User: The target is a YopX family protein from Barnesiella.

Target sequence: MNTSTKHRGLYRGKDIYNHWQYGYLVEDWIYGIDKEYIQVRESTVGICTGIEDRAGSPIYEGDTFEHQGHKFVVEYDPDCAGYVGKGIDKPTYQISGFDLHRMTMTGTIHD

Starting binder sequence: QEEEEETEEEKRERRKKRLKEFEELLKRLEKMIEDLEEELESGEIESEEEEEDVKMFLEIVKSFKEYMKRRIEELRRLLQ

A model of the two together, with the target as the first chain:
């Protein structure tokens, strides 16, 4: 397994009961604040962006929000070297990563 | 509203499958530890902060490895 910075950040993932688990990711297991090792569904894993939304909540890869009647998902954009909100129905419609802190995350793509 | 109960044979097969999965995971954890230790020994880590992050992660992986060993030992006991 690659020991890159991507794997050393904070992550979330859904367990078999469909509950979010938060913490350090090792393979498809998360070691969280409860000092428990919980296996999660790999397809639900998302890294913490390091950005907080308007409500002060940490934003994770895969979070969704609405803005001006459009729905967006938070994704990494290599061309911007950062996280952006990509329009779900119009992927060319994009919210700058610098503006994510002004949004309120209302769901995830894993709901 | 009927609940399906797992037979003793089904339970045994589930445990065998899980044991194999955990044994394979343990091998990957051992490789990961080797790689992290090589990274720390390489002298290529540019900052003390990054070095401390690698050390912290290494400790987490080692802790997980010991947890997996305990899970494997328990499964082997149940399958005796």

Advisor: Every structure and binding outcome here comes from computation rather than experiment.

User: Would R18M, F22M and E39L hurt how this binder sticks to the target?

Advisor: Yes, they are predicted to hurt badly. Binder F22 rests against target W29, a contact M22 fails to keep. The faint touches of binder R18 on target Q39 and binder E39 on target R8 vanish too, and binder V54 leaves R8. Losing the aromatic pairing is a plausible cause, though no change is isolated. The starting design remains the incumbent, the best so far.

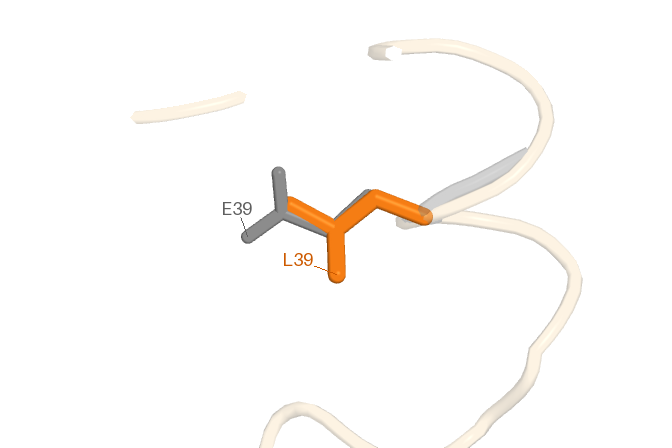
E39L, with the old binder laid onto the new pose and no target residue near enough to draw; close-ups show old side chains gray, new ones orange and target residues blue. Only one of the repeated predictions is pictured each time, with dashes for its possible hydrogen bonds; the description keeps to bonds found in a majority of the models.

User: What happens to binding when the binder carries V61I and F64Y?

Advisor: Predicted binding deteriorates sharply. Binder V61 lies against target V26, and binder F64 against V26, W29 and Y37. The added methyl and hydroxyl may crowd this patch, but the mutant has no reliable pose, so its contacts are unknown.

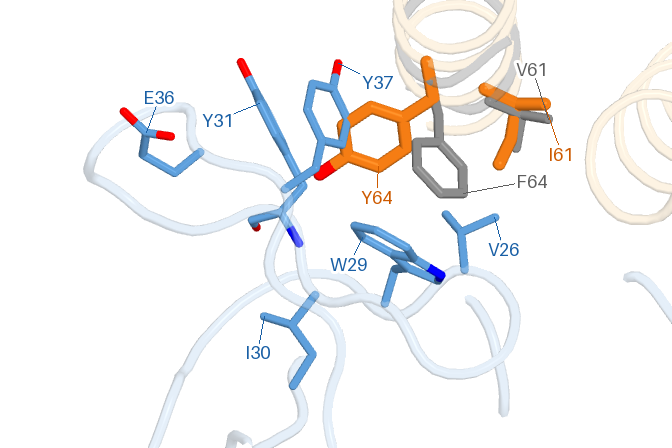
F64Y and V61I, laid onto the earlier design's pose, near target V26, W29, Y31 and Y37.

User: Is the mutant with F64L, Y67H and M68I a gain or a loss?

Advisor: A predicted loss. All three binder positions keep their target partners: V26, W29 and Y37 for L64, Y37 for H67, and W29 for I68. New hydrogen bonds even form to target Y37 and Q39, so the contacts don't explain the decline.

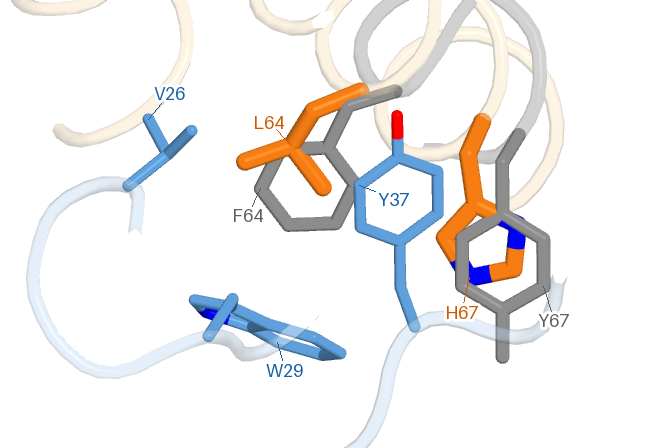
F64L and Y67H beside target V26, W29 and Y37.

User: Do E21Y and F57Y make a weaker or stronger partner?

Advisor: Stronger, the prediction says, and this becomes the incumbent. Binder E21 has no steady contact, whereas Y21 hydrogen-bonds to target D28, W29 and Q39. Binder Y57 keeps target V26, trades R8 for H7 and hydrogen-bonds to the backbone of target L25. The backbone of binder I60 also bonds to target Y37. Tyrosine's reach and hydroxyl seem to suit these polar sites, though the two changes share the credit.

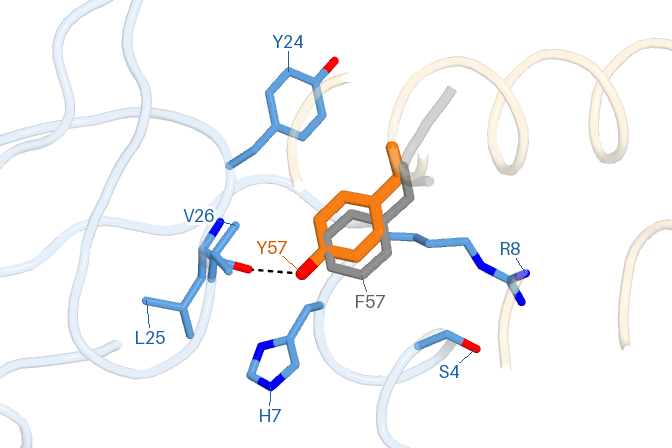
F57Y among target H7, R8, Y24, L25 and V26.

User: Gain, loss or no change from adding E51I, M56L and S63G?

Advisor: A predicted gain, so the incumbent now carries these too. Binder position 51 has no steady contact either way, L56 sits against target Y24 as methionine does, and G63 gives up serine's hydrogen bond to target Y37. Glycine might leave that ring more room, but the contacts offer no clear explanation.

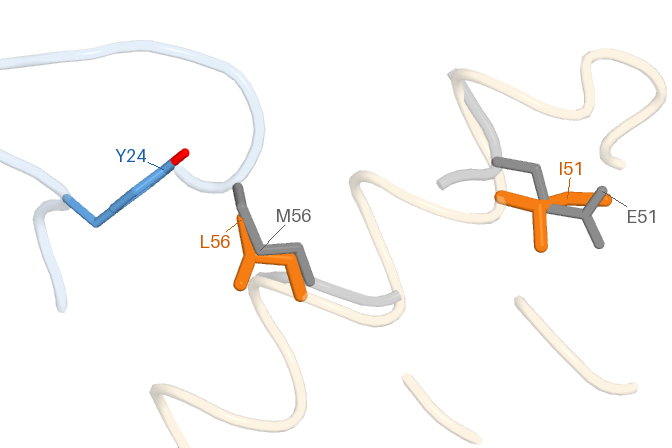
M56L and E51I, with target Y24.

User: Judge D35E with E39M: does binding drop?

Advisor: No, it holds steady in the model. Binder E35 gains a hydrogen bond to target T3, M39 swaps faint contacts with target H7 and R8 for packing against S4, and binder Y57 picks up target K6. These additions near the target's N-terminus apparently bring little, and the incumbent stays.

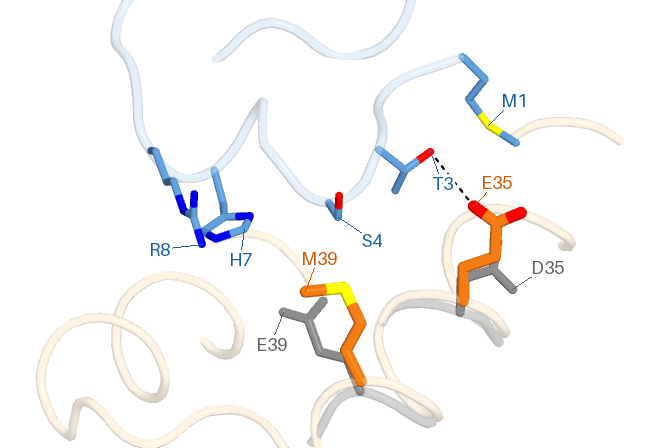
E39M and D35E near target T3, S4, H7 and R8.

User: Would D35E, D53E and Q80G hurt?

Advisor: No, the predictions show no real effect. Binder E35 only grazes target T3, while positions 53 and 80 make no lasting contact before or after.

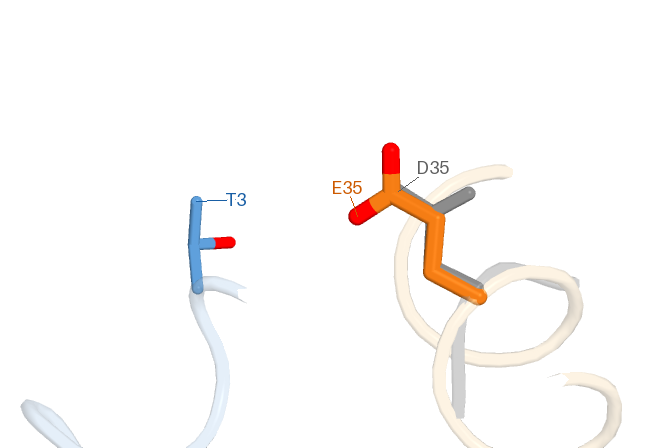
D35E beside target T3.

User: What happens with L25M, Y57N and Y67N?

Advisor: Modelled binding deteriorates greatly. Binder M25 keeps target E27 but loses W29. Binder N57 retains only target H7, giving up Y24, V26 and the backbone hydrogen bond, and N67 keeps target Y37 but not W29. Binder F22 also leaves W29, and binder R28 stops packing against E27. Small, polar asparagines probably cannot cover the surface that the rings do.

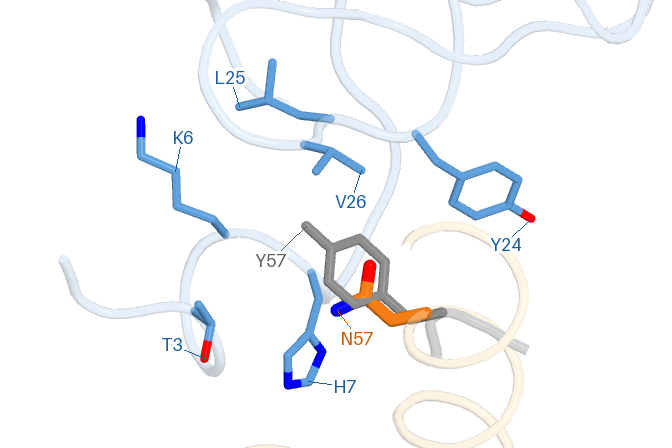
Y57N with target H7, Y24, L25 and V26.

User: Is L25R with Y67F a gain or a loss?

Advisor: Seemingly a loss, going by the prediction. Binder R25 forms salt bridges with target E27 and D28 in place of leucine's packing against E27 and W29, and binder M32 loses target V26. Binder F67 keeps tyrosine's partners, W29 and Y37. This suggests that exposed charge pairs are a poor trade for nonpolar contact, though Y67F may contribute.

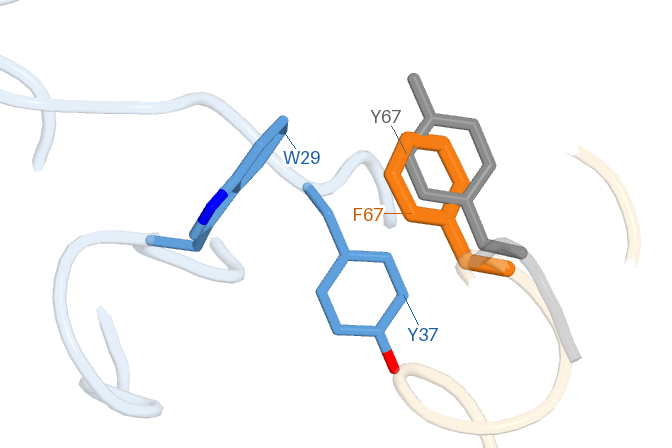
Y67F against target W29 and Y37.

User: Do E13A and D53E make a weaker or stronger partner?

Advisor: Apparently neither, as computed. These binder positions have no steady hold on the target with either the old or the new side chains.

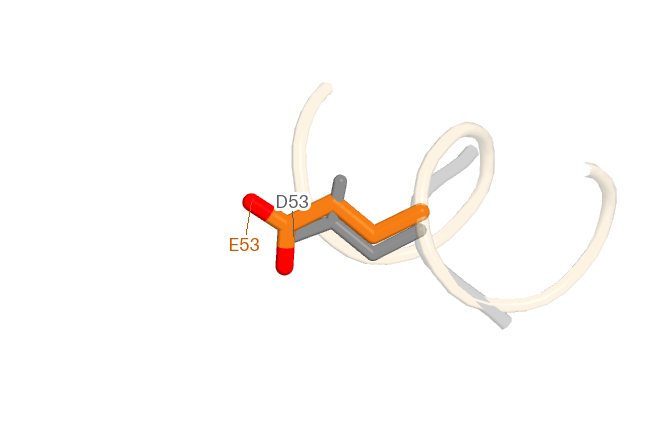
D53E, with no target residue near enough to draw.

User: Gain, loss or no change from L56M, Y57F and F64L?

Advisor: No predicted change. Binder M56 still meets target Y24, L64 keeps all of phenylalanine's contacts, and binder I60 adds packing against target Y37. Binder F57 holds target V26 and gains R8, but loses H7, Y24 and the hydrogen bond to target L25. That bond therefore looks dispensable in this combination. Leucine seems tolerable at 64, which points to Y67H or M68I in the earlier loss, although the background differs.

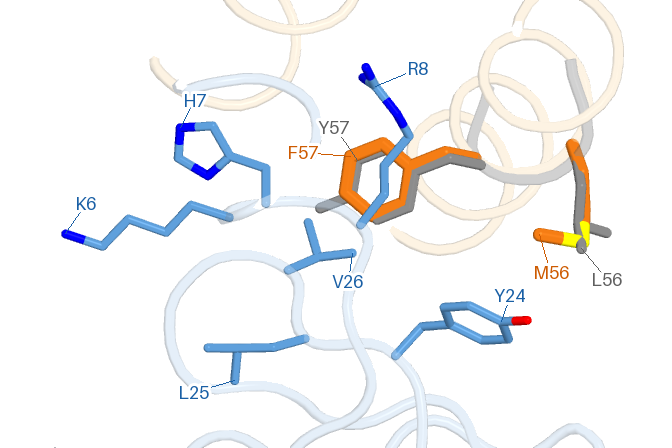
Y57F and L56M near target H7, R8, Y24, L25 and V26.

User: Judge Y57L with I60L: does binding drop?

Advisor: Yes, predicted binding drops steeply. Binder L57 reaches only target H7, losing Y24, V26 and the bond to target L25. Binder L60 keeps target Y24 and Y31 and adds V26, but its backbone no longer bonds to Y37. Position 57 may need a ring rather than just a nonpolar side chain, though the altered branching at 60 could also matter.

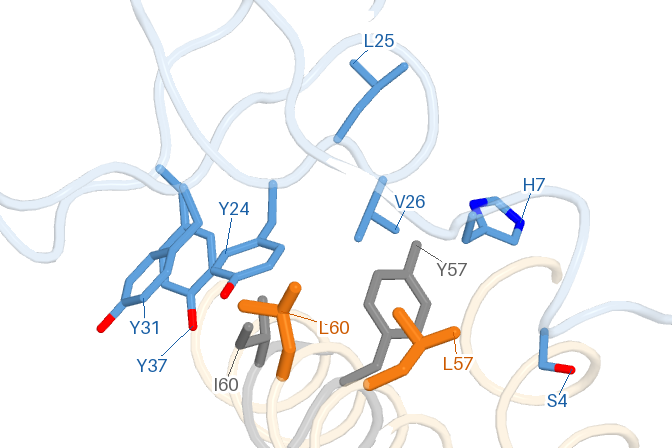
I60L and Y57L among target H7, Y24, V26, Y31 and Y37.

User: Would E39D, E50Y and I60S hurt?

Advisor: Yes, they are expected to hurt severely. Binder I60 lies against target Y24 and Y31, whereas S60 merely brushes Y24 and V26 and loses the backbone bond to Y37. Binder Y50 forfeits glutamate's salt bridge with target R8, and D39 has no steady contact. Binder R28, M32 and L56 lose packing as well. Serine is probably too small and polar for this aromatic patch, but the lost charge pair may share the blame.

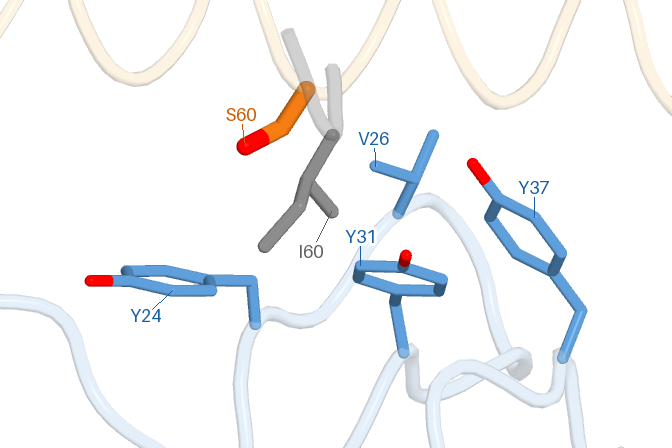
I60S near target Y24, V26, Y31 and Y37.

User: What happens with I60F and F64H?

Advisor: Computed binding deteriorates heavily, and no trustworthy pose emerges. In the incumbent, these binder positions together cover target Y24, V26, W29, Y31 and Y37. A ring at 60 may be too bulky and histidine at 64 too polar, but without a pose that is conjecture.

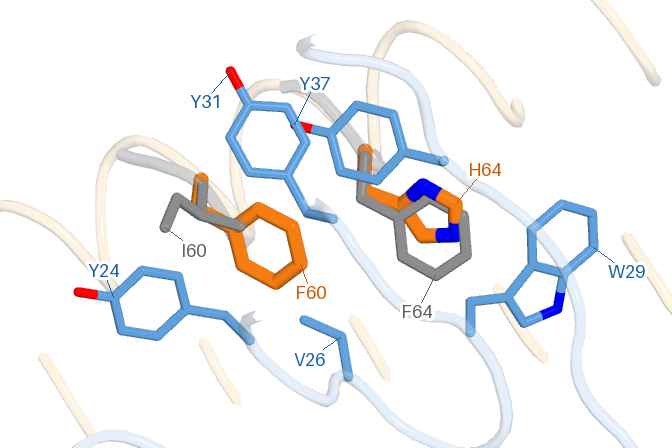
F64H and I60F, laid onto the earlier design's pose, with target Y24, V26, W29, Y31 and Y37.

User: Is Y21I with R71Y a gain or a loss?

Advisor: A loss in the model. Isoleucine has no hydroxyl, and binder I21 loses the hydrogen bonds to target D28, W29 and Q39. Binder Y71 drops arginine's slight touch on W29. Binder L25, R28 and M32 also lose packing, while V54 and Y57 pick up target R8. Y21 may help seat the binder's first helix, though it is not changed alone.

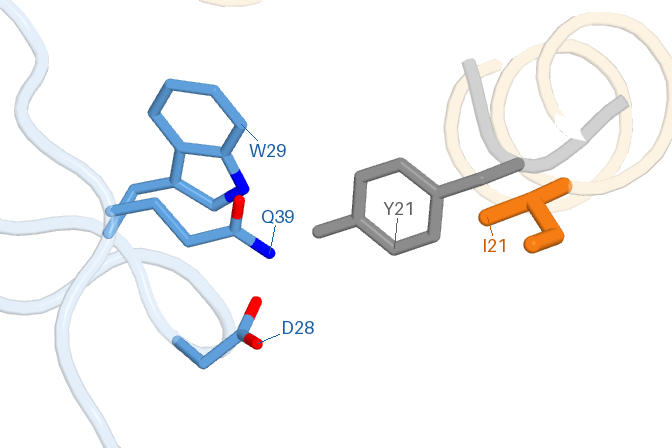
Y21I beside target D28, W29 and Q39.

User: Do E39R and V54A make a weaker or stronger partner?

Advisor: Neither, the model suggests. Binder E39 only skims target H7 and R8, and V54 skims H7. Their replacements make no steady contact, so even a charge reversal appears tolerated at this edge.

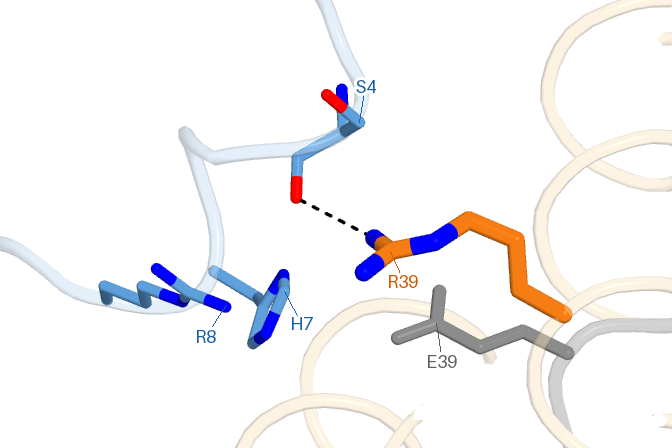
E39R near target S4, H7 and R8.

User: Gain, loss or no change from E34A and L56M?

Advisor: No change is predicted. Binder position 34 has no steady target contact, and either leucine or methionine at 56 covers target Y24. This hints that M56L is not the main source of the earlier gain.

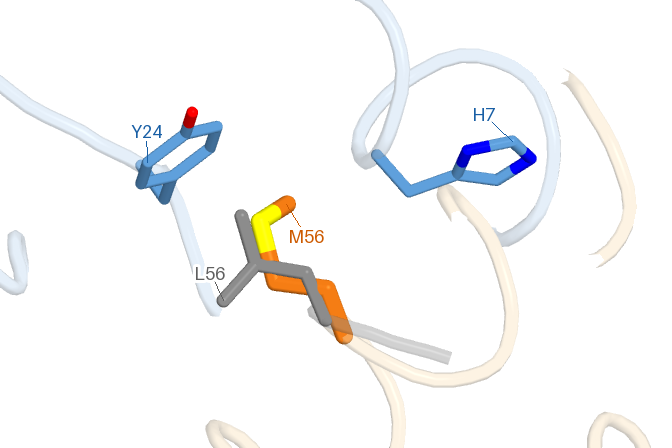
L56M beside target H7 and Y24.

User: Which design is best overall, and what does this target want?

Advisor: The best carries E21Y, E51I, M56L, F57Y and S63G. It is predicted to bind far better than the start, with a confidently modelled interface.

Final binder sequence: QEEEEETEEEKRERRKKRLKYFEELLKRLEKMIEDLEEELESGEIESEEEIEDVKLYLEIVKGFKEYMKRRIEELRRLLQ

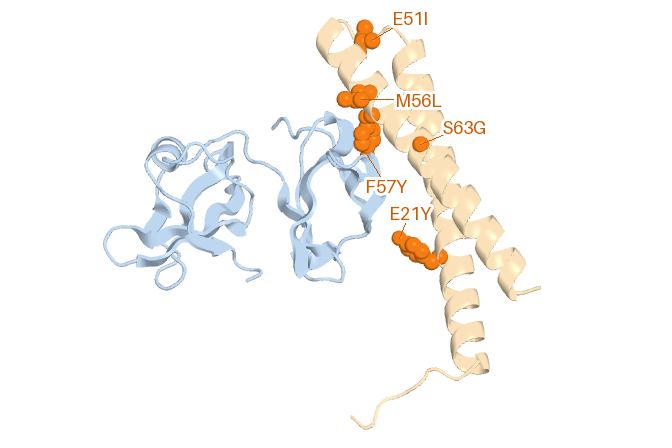
The final complex, with the target pale blue, the binder pale orange and side chains that differ from the start as orange spheres.

The predictions favor nonpolar cover over the target's Y24, V26, W29, Y31 and Y37. On the binder's second helix, that means an aromatic ring at 57, isoleucine at 60, valine at 61, leucine or methionine at 56, and phenylalanine or possibly leucine at 64, with Y67 and M68 against W29. On the first helix, they favor F22 and L25 against W29, M32 against V26, and tyrosine at 21 for hydrogen bonds to target D28, W29 and Q39. Salt bridges from binder R28 to target E27 and binder E50 to target R8 flank this core.

Since the changes come in groups, these preferences are inferences. The predictions disfavor removing the ring at 57, reshaping 60, putting polar groups at 64, and trading packing at 25 for charge. Extra contacts around target T3 and S4 bring no computed benefit.